Biochemist: The target is general stress protein CsbD from Betaproteobacteria, or possibly one domain of it: MTWDTIQGNWPHLTGQAKFRWDMLSGADLRSVAGDRGELSARIQERYGVSPEEAHAQVQNWEDSAHSSWLY

The starting binder is a nanobody: QVQLVESGGGSVQAGGSLRLSCAASGNISNVKVFGWFRQAPGKEREGVAALLTLDGVTYYADSVKGRFTVSLDNAKNTVYLQMNSLKPEDTALYYCAALALDSSDYEDPYDIESYWGQGTQVTVSA

A model of the two together, with the target as the first chain:
């Protein structure tokens, strides 16, 4: 699934995002609003990881994301 | 509120299998994701397996893919984790989790909360 598809469906992916990053609150997920850069920034803030590590986590999640998540 | 009770943990030798159970009760109709997490000593808690309630789709952490299977018995409201080909590095406290919409507004997809069981210990000996 591409990031454009993820962003366009962000409200439907909050459970999957919460599972991956359980330290992100519902309010965090709302503020991210499907923006890849904002998601990375929030991960860095909540998990205390480097930008490079946050980007790697986001990329891995994007690679795992499947259109079947949206039925 | 969602209540979760795990069982089935124990000790096993490397290469062995265990099946964890998680009995769910309470307001479970709003659960979006049933998941299994684990926390090893000195490590952060990590998600290992998830089941999406919308369509029953499952997905797994890379470290357990092909070895672990998550499933749901709707009649019993019980989530299972079948763990095969266990390794010493799988040793952890395993938690069942339910990621559910808050009871105050079921239509708000961002009003999501985590409910946790007490955990069940899995120990894998070399």
């Amino acid at each position: 699934m591409t990031w454009d598809t993820i962003q366009g469906n962000w409200p439907h992916l909050t459970g999957q995002a919460k599972f991956r990053w359980d330290m992100l609150s519902g309010a965090d997920l709302r503020s991210v609003a499907g923006d890849r850069g904002e998601l990375s920034a929030r991960i860095q803030e909540r998990y205390g990881v480097s930008p490079e590590e946050a980007h790697a986590q986001v990329q891995n999640w994007e690679d795992s994301a499947h259109s079947s998540w949206l039925y | 509120q969602v209540q979760l009770v795990e069982s089935g943990g124990g000790s096993v030798q490397a290469g062995g299998s265990l099946r964890l159970s998680c009995a769910a009760s309470g307001n479970i109709s709003n659960v979006k994701v049933f998941g299994w997490f684990r926390q090893a000593p000195g490590k952060e808690r990590e998600g290992v397996a998830a089941l999406l309630t919308l369509d029953g789709v499952t997905y797994y952490a890379d470290s357990v893919k092909g070895r672990f299977t998550v499933s749901l018995d709707n009649a019993k409201n019980t989530v299972y984790l079948q763990m095969n080909s266990l390794k010493p590095e799988d040793t952890a406290l395993y938690y069942c989790a339910a990621l559910a919409l808050d009871s105050s507004d079921y239509e708000d997809p961002y009003d999501i909360e985590s409910y946790w069981g007490q955990g069940t210990q899995v120990t894998v000996s070399a």

Where do they meet?

Structural biologist: Largely along the target helix carrying Thr14 to Phe19, and at its tail, Ser68 to Tyr71. Target Phe19 is surrounded by the binder's Val33, Phe37, Ala50, Tyr59 and Leu99. The CDR2 loop covers the tail, while CDR3 reaches target Pro11, Thr14 and Arg30. Numbering is sequential along each chain, without an antibody scheme. Every structure and outcome here is a model's prediction rather than a laboratory measurement.

Biochemist: What happens when the binder carries K32F and P109L?

Structural biologist: Lys32 in CDR1 hydrogen-bonds to target Thr14, as does the backbone of Pro109 in CDR3, which also rests on target Pro11. Predicted binding is greatly reduced. The mutant has no reliable placement, so neither mutation can be singled out.

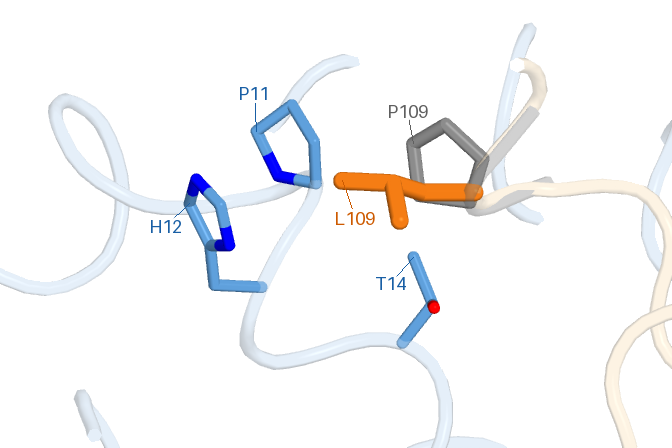
P109L beside target Pro11, His12 and Thr14, with the old side chain gray, the new one orange and target residues blue. Each close-up shows one of several predicted models, with close polar atoms joined by dashes; the discussion ignores those that don't recur across predictions.

Biochemist: And P109Y with I112V?

Structural biologist: Pro109 has those same contacts, and Ile112, also in CDR3, grazes the target around Thr14 and Lys18. This mutant is expected to be a much weaker binder. Again no pose is dependable; perhaps a bulky residue at 109 disturbs the loop.

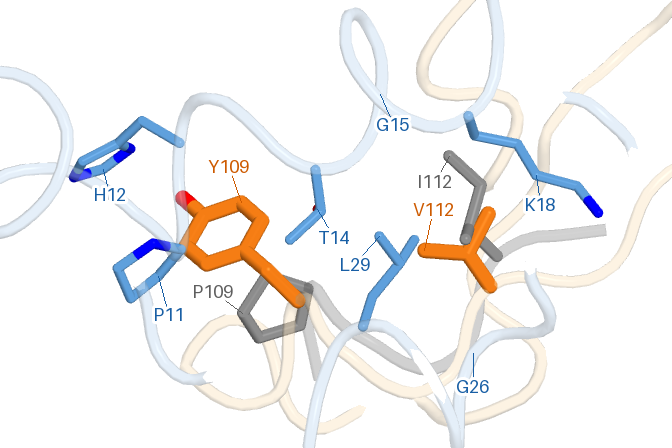
P109Y and I112V near target Pro11, Thr14 and Lys18.

Biochemist: What about K32F with L54P?

Structural biologist: Lys32 bonds to target Thr14, and Leu54 in CDR2 leans on target Tyr71. The modelled interaction gets weaker. Phe32 only brushes the helix and cannot donate lysine's hydrogen bond, while Pro54 loses the tail. Binder Val33, Leu52 and Leu99 each lose a contact too, suggesting a looser fit.

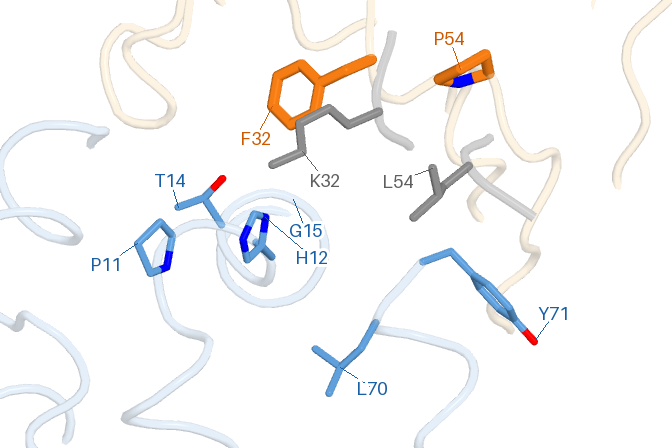
K32F and L54P with target Thr14, Gly15 and Tyr71.

Biochemist: How do D111G and E113W fare?

Structural biologist: Neither acidic CDR3 residue has a lasting contact. The pair is predicted to be advantageous, and this mutant becomes the parent sequence. Gly111's backbone hydrogen-bonds to target Thr14. Trp113 bonds to the backbone of target Gly15 and lies against Lys18 and Phe19, plausibly because indole offers both a donor and a broad nonpolar face. The pose shifts, and binder Lys32 trades Thr14 for the backbones of target His12 and Trp69.

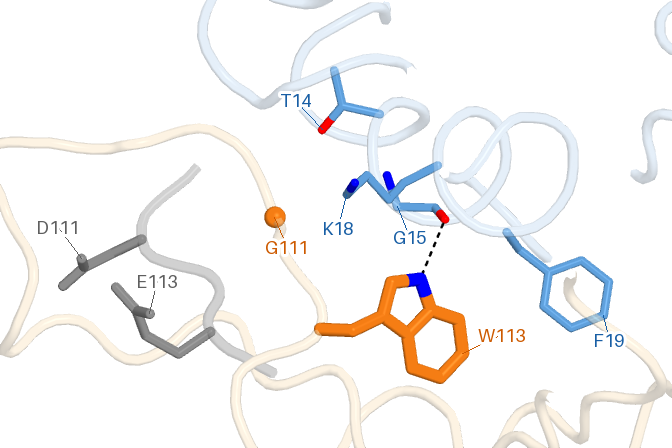
E113W and D111G with target Thr14, Gly15, Lys18 and Phe19, the old binder laid onto the new pose.

Biochemist: What do P109G and Y110E do?

Structural biologist: Pro109 now has no regular partner, while Tyr110 sits against target Pro11, Thr14 and Arg30. Predicted binding is improved, so both mutations join the parent sequence. Gly109 makes no persistent contact and Glu110 just skims target Gly26, but binder Ile112 gains packing on target Thr14, and Trp113 on Gly15. A more flexible, less bulky loop may let those two settle.

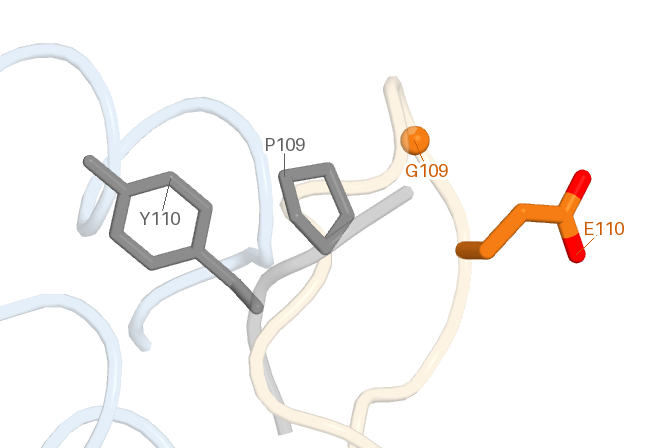
Y110E and P109G, the old binder laid onto the new pose, with no target residue close enough to draw.

Biochemist: And V57Y with Y106A?

Structural biologist: Val57 in CDR2 touches target His66 and Ser68; Tyr106 in CDR3 touches target Thr14 and Arg30. The modelled interaction gets stronger, making this the new parent sequence. Ala106 falls out of contact, while Tyr57 keeps valine's partners and adds target Trp69. The longer aromatic side chain probably covers more of the tail.

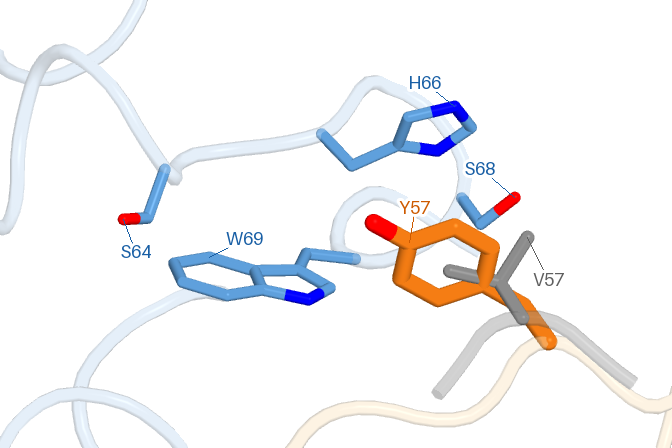
V57Y with target His66, Ser68 and Trp69.

Biochemist: Suppose A106Y restores that tyrosine, alongside I28T?

Structural biologist: Neither Ala106 nor CDR1's Ile28 holds a contact. Predicted binding is essentially unchanged, and the parent sequence stays. Thr28 remains uninvolved and Tyr106 only grazes target Arg30. That suggests the preceding gain comes mainly from Tyr57.

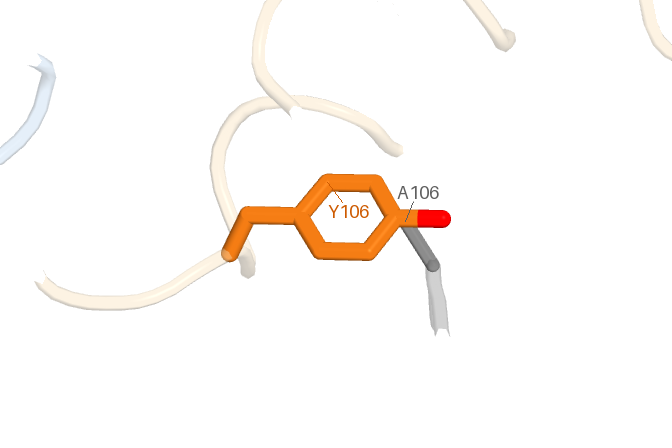
A106Y, the old binder laid onto the new pose, with no target residue close enough to draw.

Biochemist: What about I28T with K32F?

Structural biologist: Ile28 has no partner, whereas Lys32 bonds to the backbones of target His12 and Trp69 and rests on Tyr71. The combination is predicted to be severely damaging. No trustworthy pose emerges. Since I28T appears harmless in the previous mutant, the likely cause is losing lysine's bridge between helix and tail.

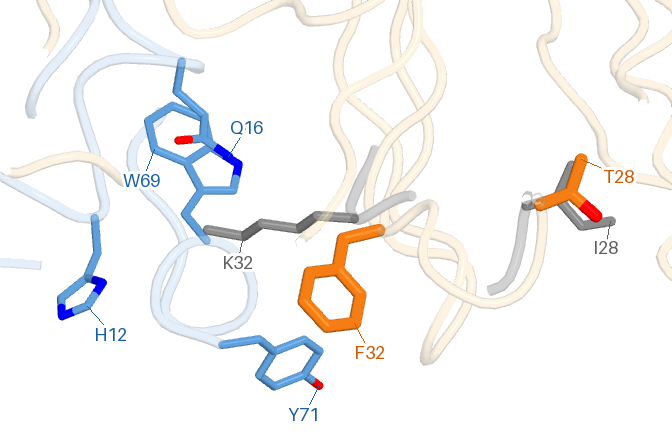
K32F and I28T with target His12, Trp69 and Tyr71, the mutant laid onto the parent's pose.

Biochemist: How about Y59R and I112L?

Structural biologist: Tyr59 in CDR2 lies against target Gln16, Phe19 and Trp69, and Ile112 against target Thr14, Lys18 and Gly26. A far weaker binder is expected. The model cannot place it with confidence. Arginine may be a poor substitute for a ring beside two target aromatics, though Leu112 could contribute.

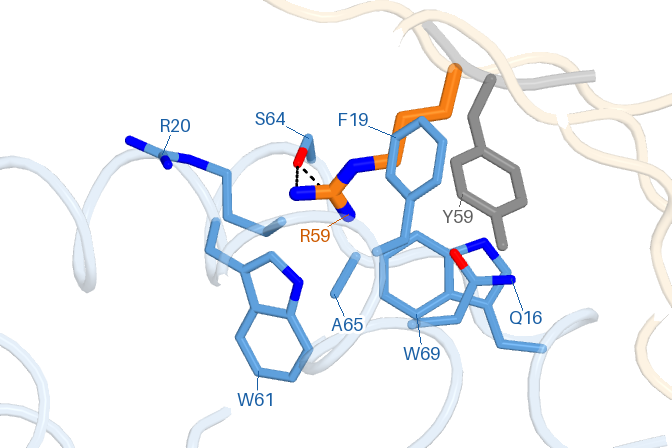
Y59R with target Gln16, Phe19 and Trp69.

Biochemist: And D55G with Y57I?

Structural biologist: Asp55 in CDR2 hydrogen-bonds to target Ser68 and touches Tyr71, while Tyr57 spans target His66, Ser68 and Trp69. Predicted binding is sharply reduced. Gly55 has no side chain to offer, Ile57 hardly reaches His66 and Ser68, and binder Tyr59 loses target Gln16. Both mutations seem to loosen the hold on the tail.

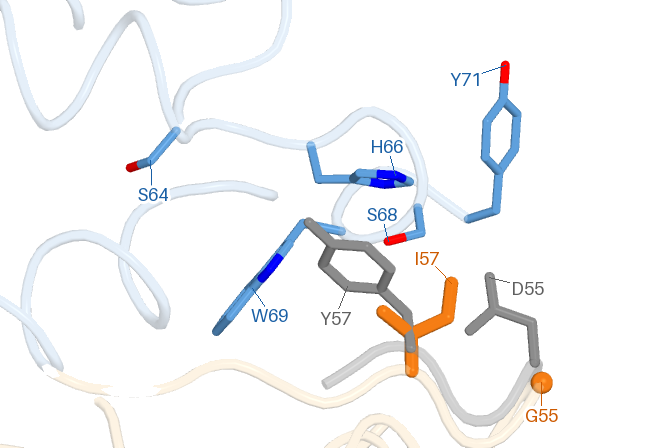
Y57I and D55G with target His66, Ser68, Trp69 and Tyr71.

Biochemist: What happens with Y57H and I112L?

Structural biologist: Tyr57 covers those three tail residues, and Ile112 meets target Thr14, Lys18 and Gly26. This mutant is expected to be a weaker binder. His57 keeps only target His66, and Leu112 packs against Thr14 and Gly15 instead. Binder Tyr59 gains a hydrogen bond to target Gln16, apparently too little to offset the smaller ring and altered branching.

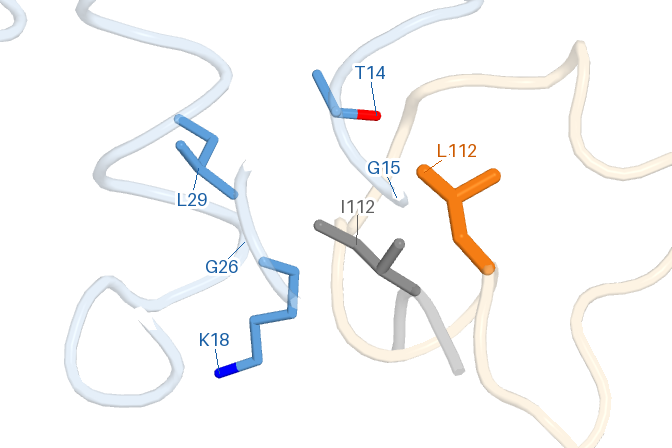
I112L with target Thr14, Gly15, Lys18 and Gly26.

Biochemist: What about L52I and Y59D?

Structural biologist: Leu52 in CDR2 rests on target Ser68 and Trp69; Tyr59 on target Gln16, Phe19 and Trp69. The modelled interaction gets much weaker. Ile52 keeps its partners and adds Tyr71, but Asp59 scarcely meets the two aromatics, and binder Tyr57 loses Trp69. A short, charged side chain in this nonpolar spot is the likelier problem.

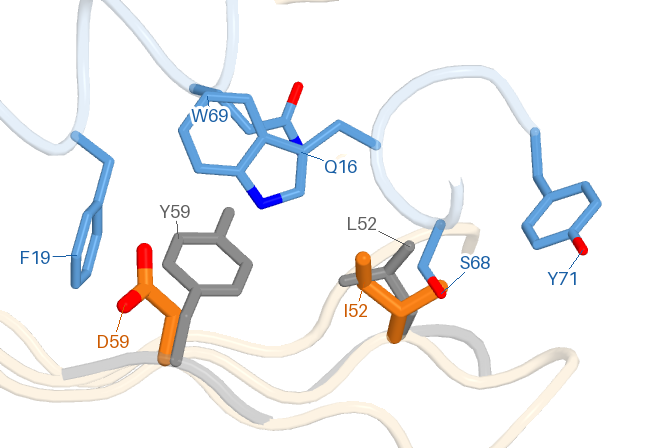
L52I and Y59D with target Gln16, Phe19, Ser68, Trp69 and Tyr71.

Biochemist: And Y57L with I112R?

Structural biologist: Tyr57 lies along the target's tail, and Ile112 by its Thr14, Lys18 and Gly26. Predicted binding is heavily reduced. Without a credible pose I can only speculate that leucine covers too little, or that arginine is unwelcome near the positive Lys18.

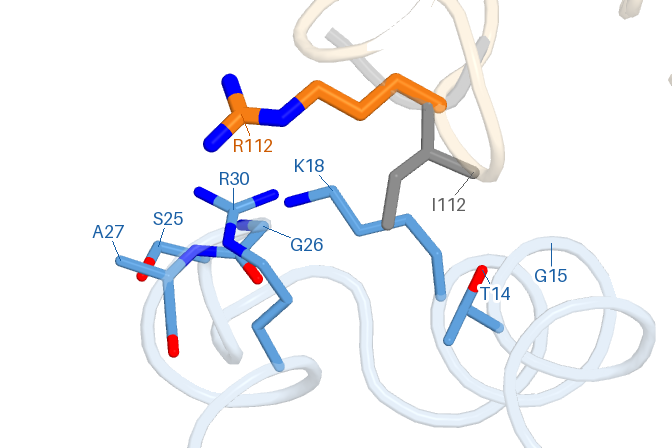
I112R with target Thr14, Lys18, Gly26 and Arg30, the mutant laid onto the parent's pose.

Biochemist: How do K32R and Y57R fare?

Structural biologist: Lys32 links the backbones of target His12 and Trp69, and Tyr57 contacts target His66, Ser68 and Trp69. The pair is predicted to be highly damaging. Arg32 bonds to the Trp69 and Tyr71 backbones but misses His12, while Arg57 engages only His66. Binder Gly47 loses its backbone bond to target Phe19, and Tyr59 exchanges target Gln16 and Phe19 for Ser64 and a bond to Trp69. The new hydrogen bonds seem not to repay the poorer hold on Phe19's helix.

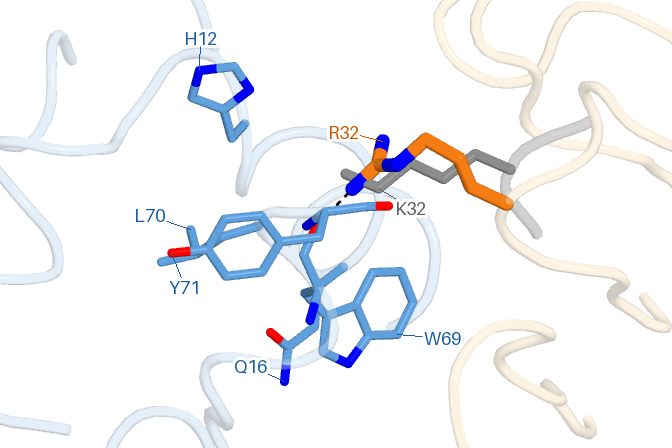
K32R with target His12, Trp69 and Tyr71.

Biochemist: What about Y59L with E110Y?

Structural biologist: Tyr59 touches target Gln16, Phe19 and Trp69; Glu110 only skims target Gly26. The modelled interaction gets far weaker. Leu59 misses Trp69, while Tyr110 regains target Pro11, Thr14 and Arg30. The pose shifts, and although a salt bridge forms between binder Asp108 and target Arg30, Tyr57 loses Trp69 and Ile112 loses Thr14 and Lys18. The recovered contacts may compete with more useful ones.

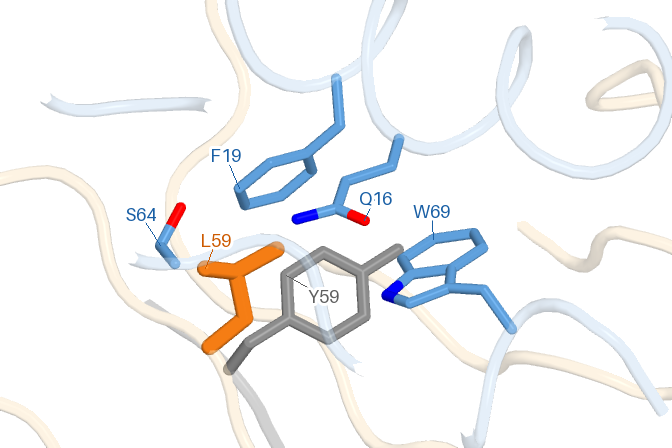
Y59L with target Gln16, Phe19 and Trp69.

Biochemist: And Y57F with L99H?

Structural biologist: Tyr57 has its three tail partners, and Leu99 in CDR3 sits on target Gly15. Predicted binding is greatly reduced. Phe57 keeps all three, whereas His99 makes no stable contact. That points toward a polar ring fitting poorly over glycine, though tyrosine's missing hydroxyl could matter too.

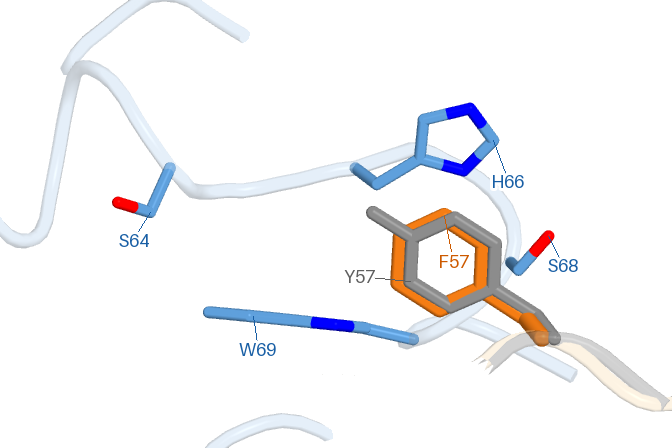
Y57F with target His66, Ser68 and Trp69.

Biochemist: What do D55H and Y57Q do?

Structural biologist: Asp55 bonds to target Ser68 and touches Tyr71, beside Tyr57 on the tail. This mutant is expected to be a much weaker binder. His55 disengages and Gln57 keeps only Ser68. Binder Tyr59 leaves target Gln16 and Phe19 for His66 and Ser68, suggesting that CDR2 slips without its carboxylate and ring.

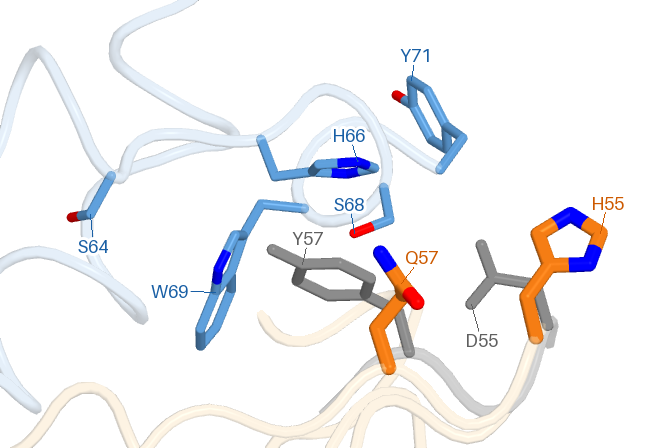
Y57Q and D55H with target His66, Ser68, Trp69 and Tyr71.

Biochemist: How about I112F and W113F?

Structural biologist: Ile112 meets target Thr14, Lys18 and Gly26. Trp113 covers target Gly15, Lys18 and Phe19 and bonds to Gly15's backbone. The mutations are predicted to be very damaging. Phe112 retains its partners, but Phe113, smaller and lacking a donor, keeps only Phe19. Binder Arg45 also approaches the like-charged target Lys18. Losing the indole is the likelier cause, despite a new backbone bond between binder Gly111 and target Gly15.

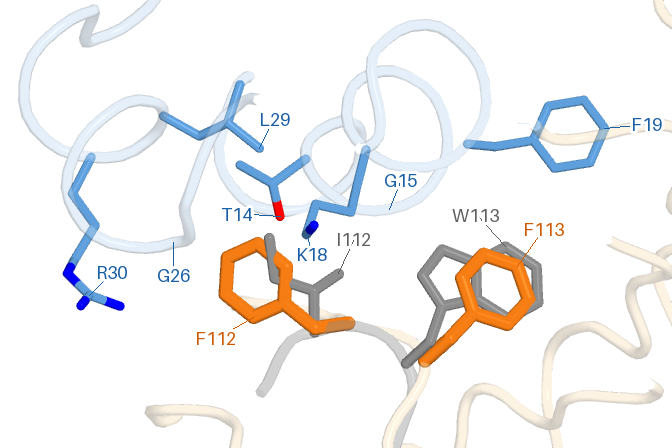
I112F and W113F with target Thr14, Gly15, Lys18, Phe19 and Gly26.

Biochemist: Which design is best overall?

Structural biologist: The one carrying V57Y, Y106A, P109G, Y110E, D111G and E113W. It has a confidently modelled interface and is expected to be a far stronger binder than the start: QVQLVESGGGSVQAGGSLRLSCAASGNISNVKVFGWFRQAPGKEREGVAALLTLDGYTYYADSVKGRFTVSLDNAKNTVYLQMNSLKPEDTALYYCAALALDSSDAEDGEGIWSYWGQGTQVTVSA

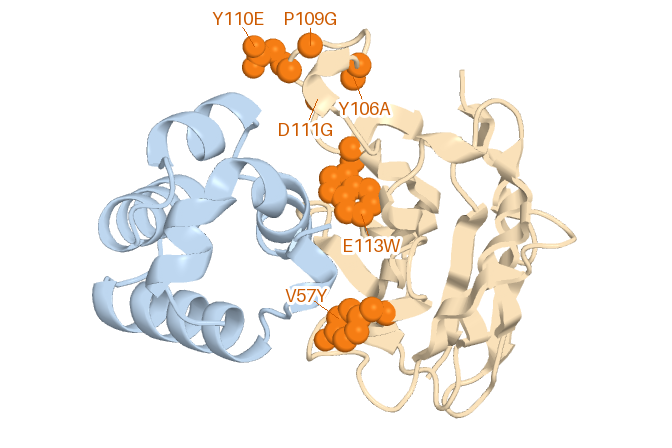
The final complex, with the target pale blue, the binder pale orange and side chains that differ from the start as orange spheres.

Biochemist: So what does this target want from a binder?

Structural biologist: The predictions favor holding its Phe19 helix and its tail together. On the helix, that means tryptophan at binder position 113 for packing and a backbone hydrogen bond, with aliphatic Leu99 and Ile112 alongside. Framework Phe37 and Gly47 also meet target Phe19, and Arg45 forms a salt bridge with target Asp22. On the tail, they favor a large aromatic at 57, best seen with tyrosine, nonpolar residues at 52 and 54, and Asp55 bonding to target Ser68. Binder Tyr59 and Lys32 connect the two regions.

They disfavor phenylalanine or arginine at 32, replacing the tyrosine at 59 with a charged or aliphatic residue, and shrinking 113. Positions 109 to 111 seem to prefer flexibility over bulk, while 28 and 106 appear permissive. Because the mutations come in pairs, each single-position preference remains an inference.